# A minibinder against a LytTR family regulator

The starting design is a 67-residue, three-helix minibinder that rests its first and third helices on a LytTR family transcriptional regulator from Bacteroidota. All structures and binding outcomes here are computed, not measured.

Target sequence: MLHQPTIHNGFSENAQLVNPVHTDTISELTKSDEFIDAFQRQYLHELADLMVKLGQPAGKKSFLVFKNNKYINITTEKIAYFYLKYDNTILVTFDKQEYGVNHSLEEIQHLLSSGQFFRVNRQYLVSFSAIKEVEHYFARKLLVNLTIPTQEKLLISKSKSAIFLQWLDNR

Starting binder: SLMNLLTEYLFTEKMFDPLMMQDDEEIEELGGEEAEKKIEEKERRLLMNSNTRDRLEREIQRILAAQ

Structure prediction before any mutation:
């Protein structure tokens, strides 16, 4: 069973990783070319992604949707949340109207400001402005109550509770 | 430095940390105290990565603003 490797050559002196991998000469040689290539590709990808986000004055600000034989432009300030219904991504406005959108939740999450929307779980992406209150829930989860109804209870898993509360407080 | 921040982020989030890729439900299948310890550790790592990413974004903004 493989442990995650730890690399000391200038990367992080004080990183605390659960299950640090012991670095020895054989382990480093076995992984050196493939690791460096994978790391370089991921490094450039993340750096490019960050540079694109920082080069935009703001994230995506509106969606063009089609409903009732009309095209409607919906600004992100009007969006309470997105959710998955079967294989369809549904945009829900604060006035409780639902619209289909032609993006996955993962794509939408990357296009929108992370300060404005939070990925509650695999099925829900929720606007900060839609959150009415947050309660403690069974099994150390958090229950998120919105200003408008949802099809399901919105639960923040145990492991995400702290970053969610931090996200709420970081204004 | 920027390189150190990005390396720290990628090492813990993307490349070398299978715990971060597991759902809580998968971890809970281990049961008992072992599952709980892994959940708490996952929470700590999520906080660390969030903080590291914020520092990374600020450093990139500083570099771009200096141009």
């Amino acid at each position: 069973m493989l442990h995650q490797p730890t690399i000391h050559n200038g990367f992080s002196e004080n990183a605390q990783l659960v299950n640090p991998v012991h670095t020895d000469t054989i382990s480093e040689l076995t992984k050196s070319d493939e690791f460096i290539d994978a790391f370089q590709r991921q490094y450039l990808h993340e750096l490019a992604d960050l540079m694109v986000k920082l080069g935009q004055p703001a994230g995506k600000k509106s969606f063009l949707v089609f409903k009732n034989n009309k095209y409607i432009n919906i600004t992100t300030e009007k969006i309470a949340y997105f959710y998955l219904k079967y294989d369809n991504t549904i945009l829900v406005t604060f006035d409780k109207q639902e619209y289909g959108v032609n993006h996955s939740l993962e794509e939408i999450q990357h296009l929108l400001s992370s300060g404005q929307f939070f990925r509650v779980n695999r099925q829900y992406l929720v606007s900060f402005s839609a959150i009415k209150e947050v309660e403690h829930y069974f099994a150390r989860k958090l229950l998120v109550n919105l200003t408008i109804p949802t099809q399901e209870k919105l639960l923040i898993s145990k492991s995400k509770s702290a970053i969610f509360l931090q996200w709420l407080d970081n204004r | 430095s920027l390189m150190n921040l990005l390396t720290e982020y990628l090492f813990t989030e993307k490349m070398f940390d299978p715990l971060m890729m597991q759902d809580d439900e998968e971890i809970e299948e281990l049961g008992g105290e072992e599952a709980e310890k892994k959940i708490e550790e996952k929470e700590r790592r999520l906080l660390m990565n969030s903080n590291t990413r914020d520092r990374l974004e600020r450093e990139i903004q500083r570099i771009l603003a200096a141009q």

Binder helix 1 lies along target F35 to E46. Helix 3 runs across target K158 to Q166 and ends against L50 and L54, while acidic residues around helix 2 meet target R122, S157 and S159. Each round alters the incumbent, the best design so far.

## Round 1: A to G at position 35, D to N at 54

Neither binder residue, both in helix 3, has a steady target contact. Predicted affinity stays about the same, and the incumbent remains. The pose shifts and N54 grazes target Q166 and N170, apparently too lightly to matter.

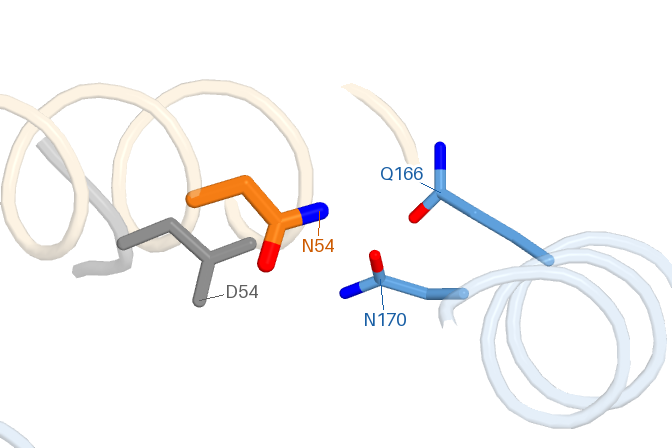
D to N at position 54 near target Q166 and N170, with the old side chain gray, the new one orange and target residues blue. Throughout, dashed lines are the polar contacts of just the one model drawn; only those that persist from model to model count as bonds in the text.

## Round 2: D to S at position 23, D to E at 24

Binder D23, in a loop, forms a salt bridge with target R122; D24, in helix 2, hydrogen-bonds to target S157 and S159. Grafting both changes onto the incumbent leaves its predicted grip about unchanged, and neither is kept. The variant cannot be placed reliably, though the result suggests that the D23 charge is dispensable.

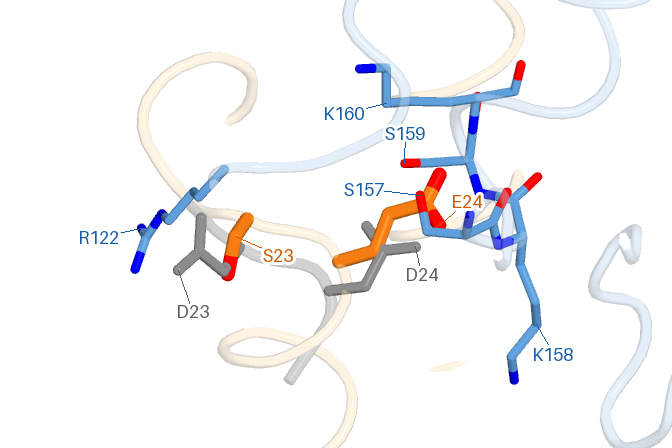
D to S at position 23 and D to E at 24, overlaid on the incumbent's pose near target R122, S157 and S159.

## Round 3: L to E at position 10, M to T at 15

In helix 1, binder L10 packs against target Y43 and E46, and M15 against A38, F39 and Q42. The computed outcome is negative for binding. The pose is uncertain, but glutamate would put like charge beside target E46, and threonine offers less nonpolar reach than methionine.

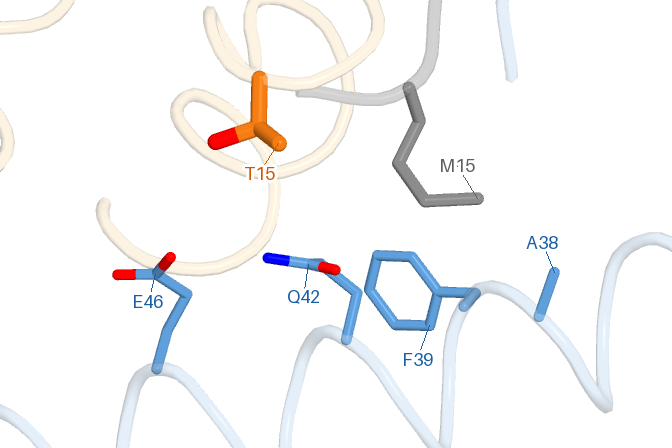
M to T at position 15, overlaid on the incumbent's pose near target A38, F39 and Q42.

## Round 4: D to Y at position 24, E to K at 36

Binder D24 bonds to the two target serines, and E36 in helix 3 pairs with target R140 and K158. Per the model, these changes probably impair recognition. No dependable pose emerges; lysine could be repelled by both basic partners, and tyrosine may be too bulky for the serine site.

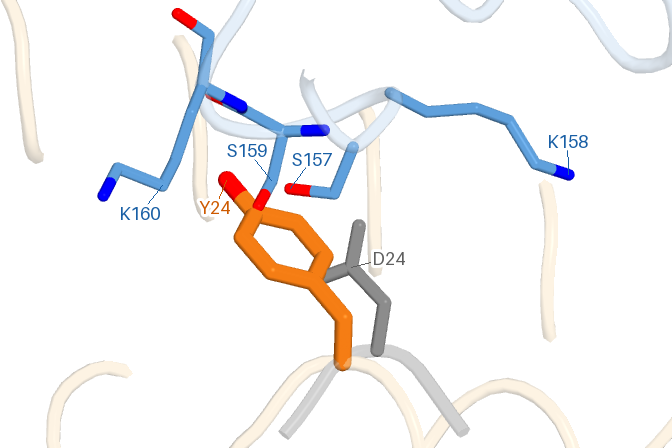
D to Y at position 24, overlaid on the incumbent's pose near target S157 to K160.

## Round 5: M to Q at position 15, I to E at 39, N to Q at 51, R to M at 53

Binder M15 rests against target A38, F39 and Q42, and I39 against K158 and S159. N51 hydrogen-bonds to target Q166, while R53 has no steady partner. Predicted affinity goes down. With the placement unresolved, lost nonpolar packing and an altered reach to Q166 are both plausible causes.

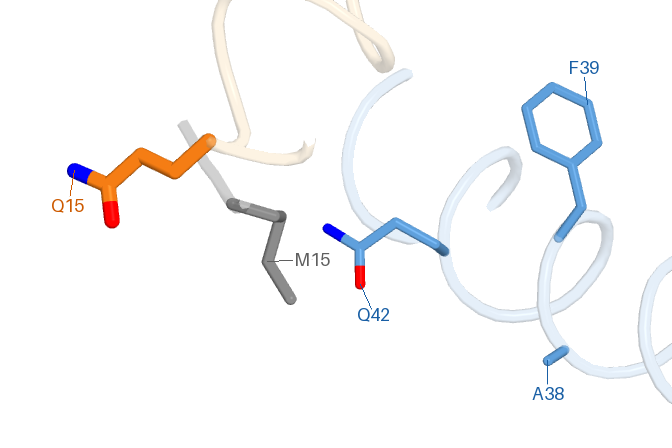
M to Q at position 15 near target A38, F39 and Q42.

## Round 6: T to M at position 7, D to E at 23

Binder T7 in helix 1 brushes target F39, and D23 pairs with target R122. Grafting these changes onto the incumbent loosens its modelled grip. The pose is unreliable. Since the charge at 23 survives, the greater length of either side chain may be responsible.

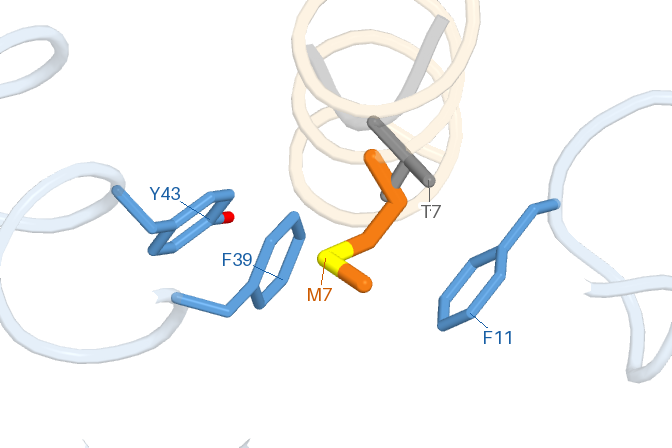
T to M at position 7, overlaid on the incumbent's pose near target F39 and Y43.

## Round 7: L to Q at position 10, M to I at 48

Binder L10 lies against target Y43 and E46; M48 in helix 3 makes no lasting contact. Binding is computed to suffer, and no clear pose results. A second polar replacement at 10, this time uncharged, hints that leucine's nonpolar surface matters, although neither is tested alone.

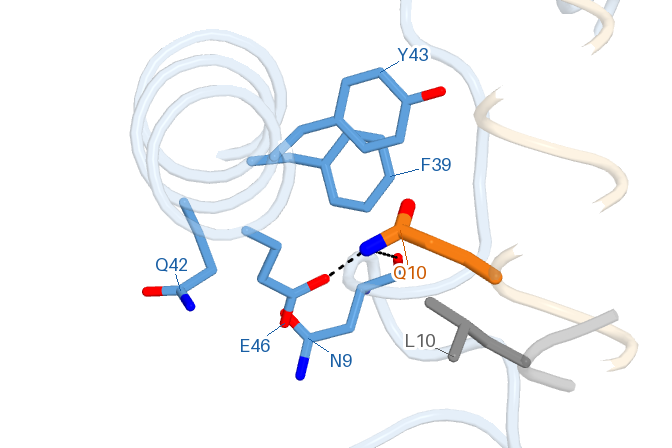
L to Q at position 10 near target F39, Y43 and E46.

## Round 8: L to I at position 2, L to F at 6, D to E at 17 and 24

Binder L2 grazes target L47, L6 packs against Y43, and D24 bonds to S157 and S159. D17 has no steady partner. Per the model, recognition probably weakens. The pose is unsettled, but round 2 tolerates E24, so suspicion falls on helix 1, perhaps on the bulkier F6.

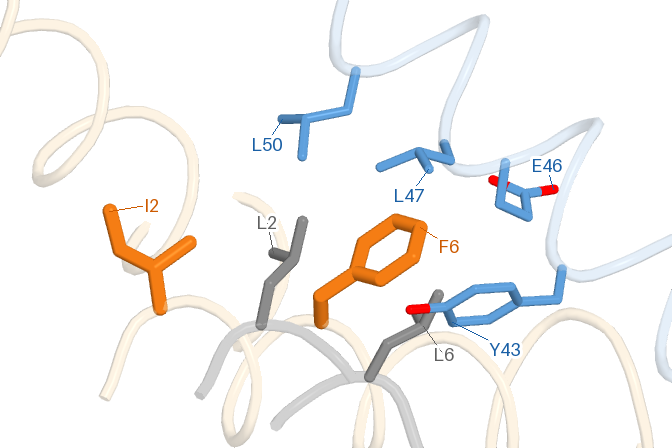
L to I at position 2 and L to F at 6 near target Y43, L47 and L50.

## Round 9: F to Y at position 11, D to T at 24, E to R at 57, Q to S at 61

Binder F11 contacts target L17, and D24 the serine pair. In helix 3, E57 skims target L54 and Q61 holds no regular contact. Predicted affinity falls, with no trustworthy pose. Removing the carboxylate at 24 may cost hydrogen bonds, but the four effects cannot be separated.

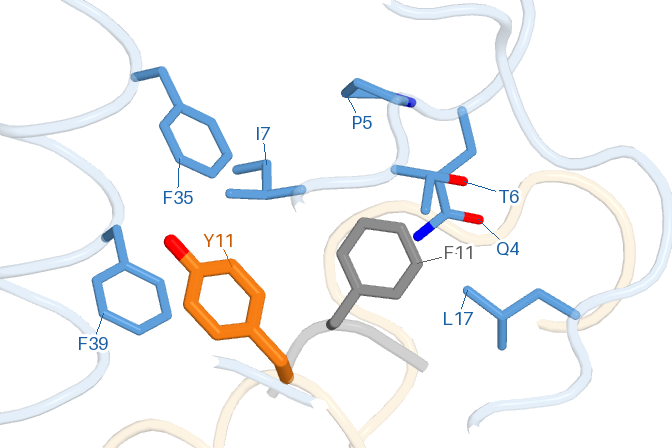
F to Y at position 11, overlaid on the incumbent's pose near target L17, F35 and F39.

## Round 10: I to A at position 39, E to L at 43

Binder I39 packs against target K158 and S159, and E43, a turn along helix 3, against S159 and A162. Grafting the pair onto the incumbent weakens its predicted hold. The placement is doubtful; alanine may leave a gap, or leucine may fit this surface poorly.

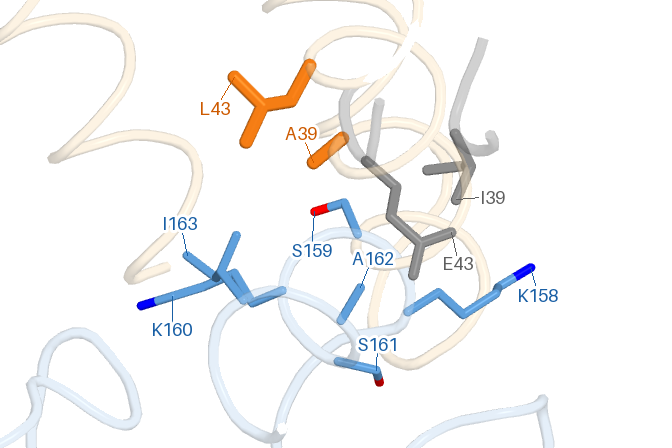
I to A at position 39 and E to L at 43, overlaid on the incumbent's pose near target K158, S159 and A162.

## Round 11: E to S at position 43, L to R at 46, E to L at 57, L to S at 64

Along helix 3, binder E43 meets target S159 and A162, and L46 covers S159, K160 and I163. L64 packs against target L54, which E57 only brushes. The computed outcome is unfavorable for binding. No pose is secure, but arginine would bring positive charge toward target K160, and S64 sheds hydrophobic surface.

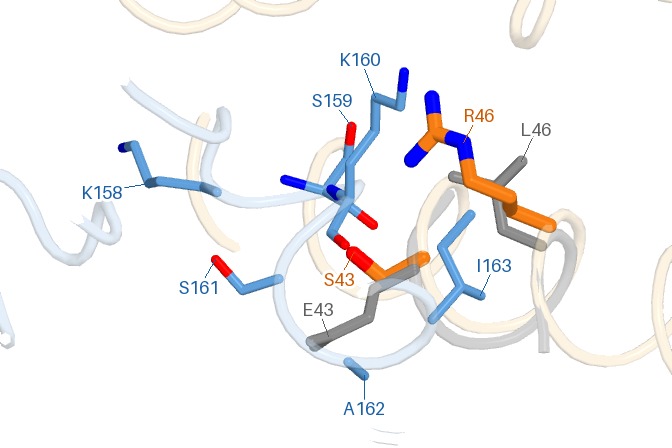
E to S at position 43 and L to R at 46, overlaid on the incumbent's pose near target S159, K160 and I163.

## Round 12: F to M at position 16, L to V at 46, M to F at 48, L to F at 56

Binder F16 contacts target F35, L46 covers S159, K160 and I163, and L56 meets L50. M48 lacks a steady partner. Per the model, these changes probably impair recognition. The pose is ambiguous, and because all four residues stay hydrophobic, shape is the likelier problem.

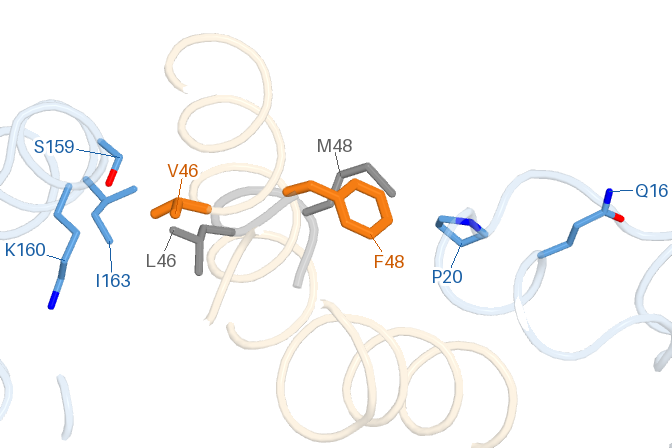
L to V at position 46 and M to F at 48 near target S159, K160 and I163.

## Round 13: I to H at position 39, E to M at 41, L to V at 46, R to Y at 53

Binder I39 and L46 together span target K158 to K160 and I163, whereas E41 and R53 make no stable contact. Predicted affinity drops, again without a reliable pose. As in round 12, valine may be too short and poorly suited to a helix, though it is not isolated.

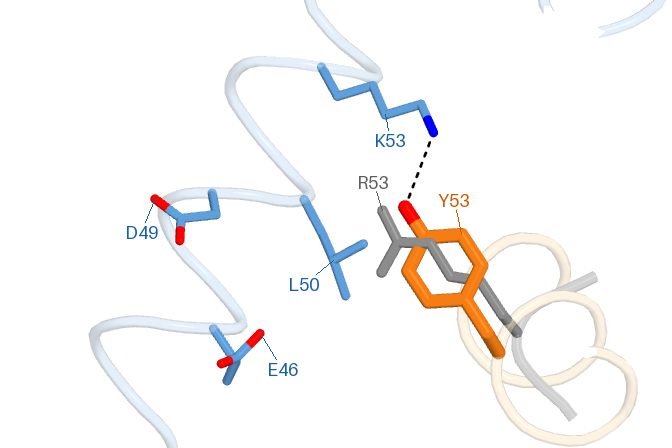
R to Y at position 53 near target E46, D49, L50 and K53.

## Round 14: A to G at position 35, N to Y at 49

Neither of these binder helix 3 residues touches the target steadily. Grafting both changes onto the incumbent greatly improves its predicted grip, and the variant becomes the new incumbent.

G35 and Y49 make no steady contact either, but the pose shifts. Binder M3 and L6 leave target Y43 for Q40 and M51 respectively, N4 hydrogen-bonds to Q40, and L46 loses its packing on S159. Since G35 brings no gain in round 1, Y49 or the combination may act indirectly through the binder's conformation. The contacts do not reveal how.

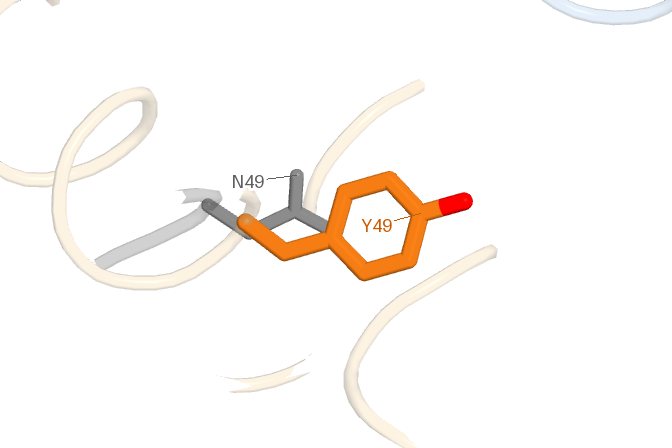
N to Y at position 49, with no target residue close enough to be drawn.

## Round 15: T to N at position 7, I to V at 39, E to V at 43, L to A at 47

Binder T7 now packs against target F39 and Q40 and hydrogen-bonds to Q40. I39 meets target K158 and S159, E43 contacts S159 and bonds to the A162 backbone, and L47 covers A162 and I163. The computed outcome is positive for binding, and all four changes enter the incumbent.

N7 packs against and hydrogen-bonds to target Y43. V43 rests on target S159, while V39 and A47 retain only glancing contacts. Binder L10 trades target F39 for L50, E13 gains a salt bridge to K53, and M3 and N4 release Q40. The smaller helix 3 side chains may let helix 1 settle better, but no single change can take the credit.

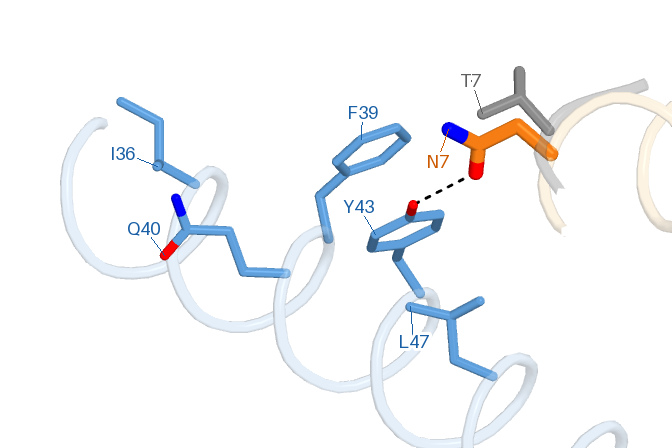
T to N at position 7 near target F39, Q40 and Y43.

## Round 16: N to T at position 7, L to Y at 10, E to D at 28, N to I at 51

Binder N7 bonds to target Y43, and L10 nestles among Y43, E46, L47 and L50. E28 in helix 2 pairs with target K158, and N51 bonds to Q166. Per the model, these changes probably impair recognition severely, so the incumbent stands.

The pose shifts, returning binder T7, M3 and N4 to target Q40. Y10 contacts only target F39 and L47, D28 keeps its salt bridge, and I51 loses Q166. The binder-to-target links K14–E46, E36–K158 and L46–K160 also disappear. Tyrosine may be too large for leucine's site, and isoleucine's side chain cannot hydrogen-bond.

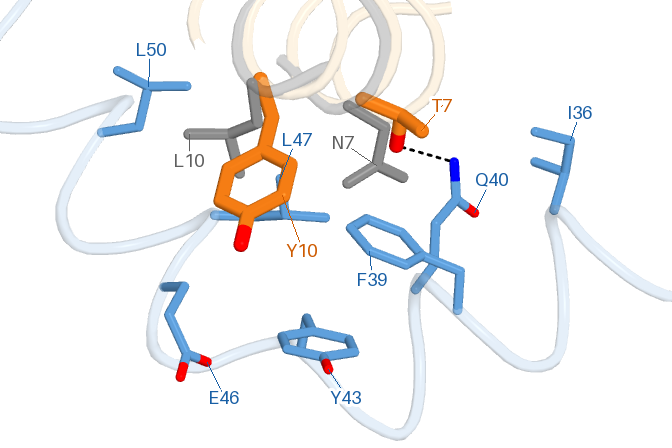
L to Y at position 10 and N to T at 7, with the old binder overlaid on the new pose near target F39, Q40, Y43 and L47.

## The final design

The best design is that of round 15, carrying N7, G35, V39, V43, A47 and Y49. Its interface is modelled with confidence, and it is predicted to bind far better than the start.

Final binder: SLMNLLNEYLFTEKMFDPLMMQDDEEIEELGGEEGEKKVEEKVRRLAMYSNTRDRLEREIQRILAAQ

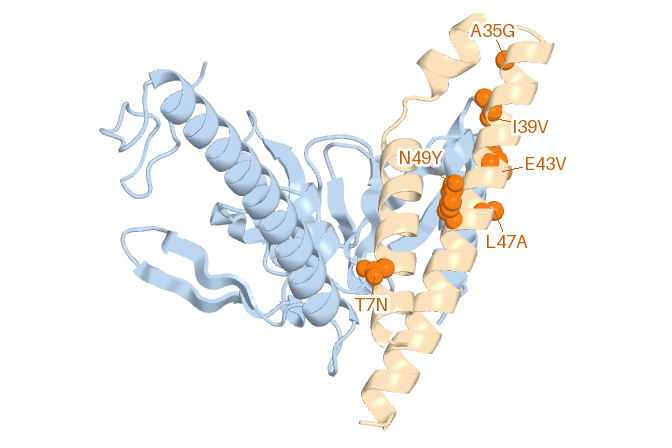
The final complex, with the target pale blue, the binder pale orange and side chains that differ from the start as orange spheres.

## What this target wants

The predictions favor hydrophobic cover over the target's Y43 to L54 helix, supplied by binder L6, Y9, L10, I60 and L64. Polar partners line its edge: binder N7 for target Y43, E13 for K53 and K14 for E46.

At the second patch, they favor binder F16, M20 and L46 against target I163, with M21 on R119 and R122. Acidic side chains at binder 28 and 36 suit target K158 and R140, and hydrogen bonds from D24 and N51 suit S159 and Q166. Compact residues fit at binder 39, 43 and 47, while G35 and Y49 appear to help indirectly.

The predictions argue against polar or bulky replacements for binder L10, replacing L46 or N51, losing the acid at 24, and adding positive charge near the target's basic patch. Because every round combines changes, these preferences remain inferences.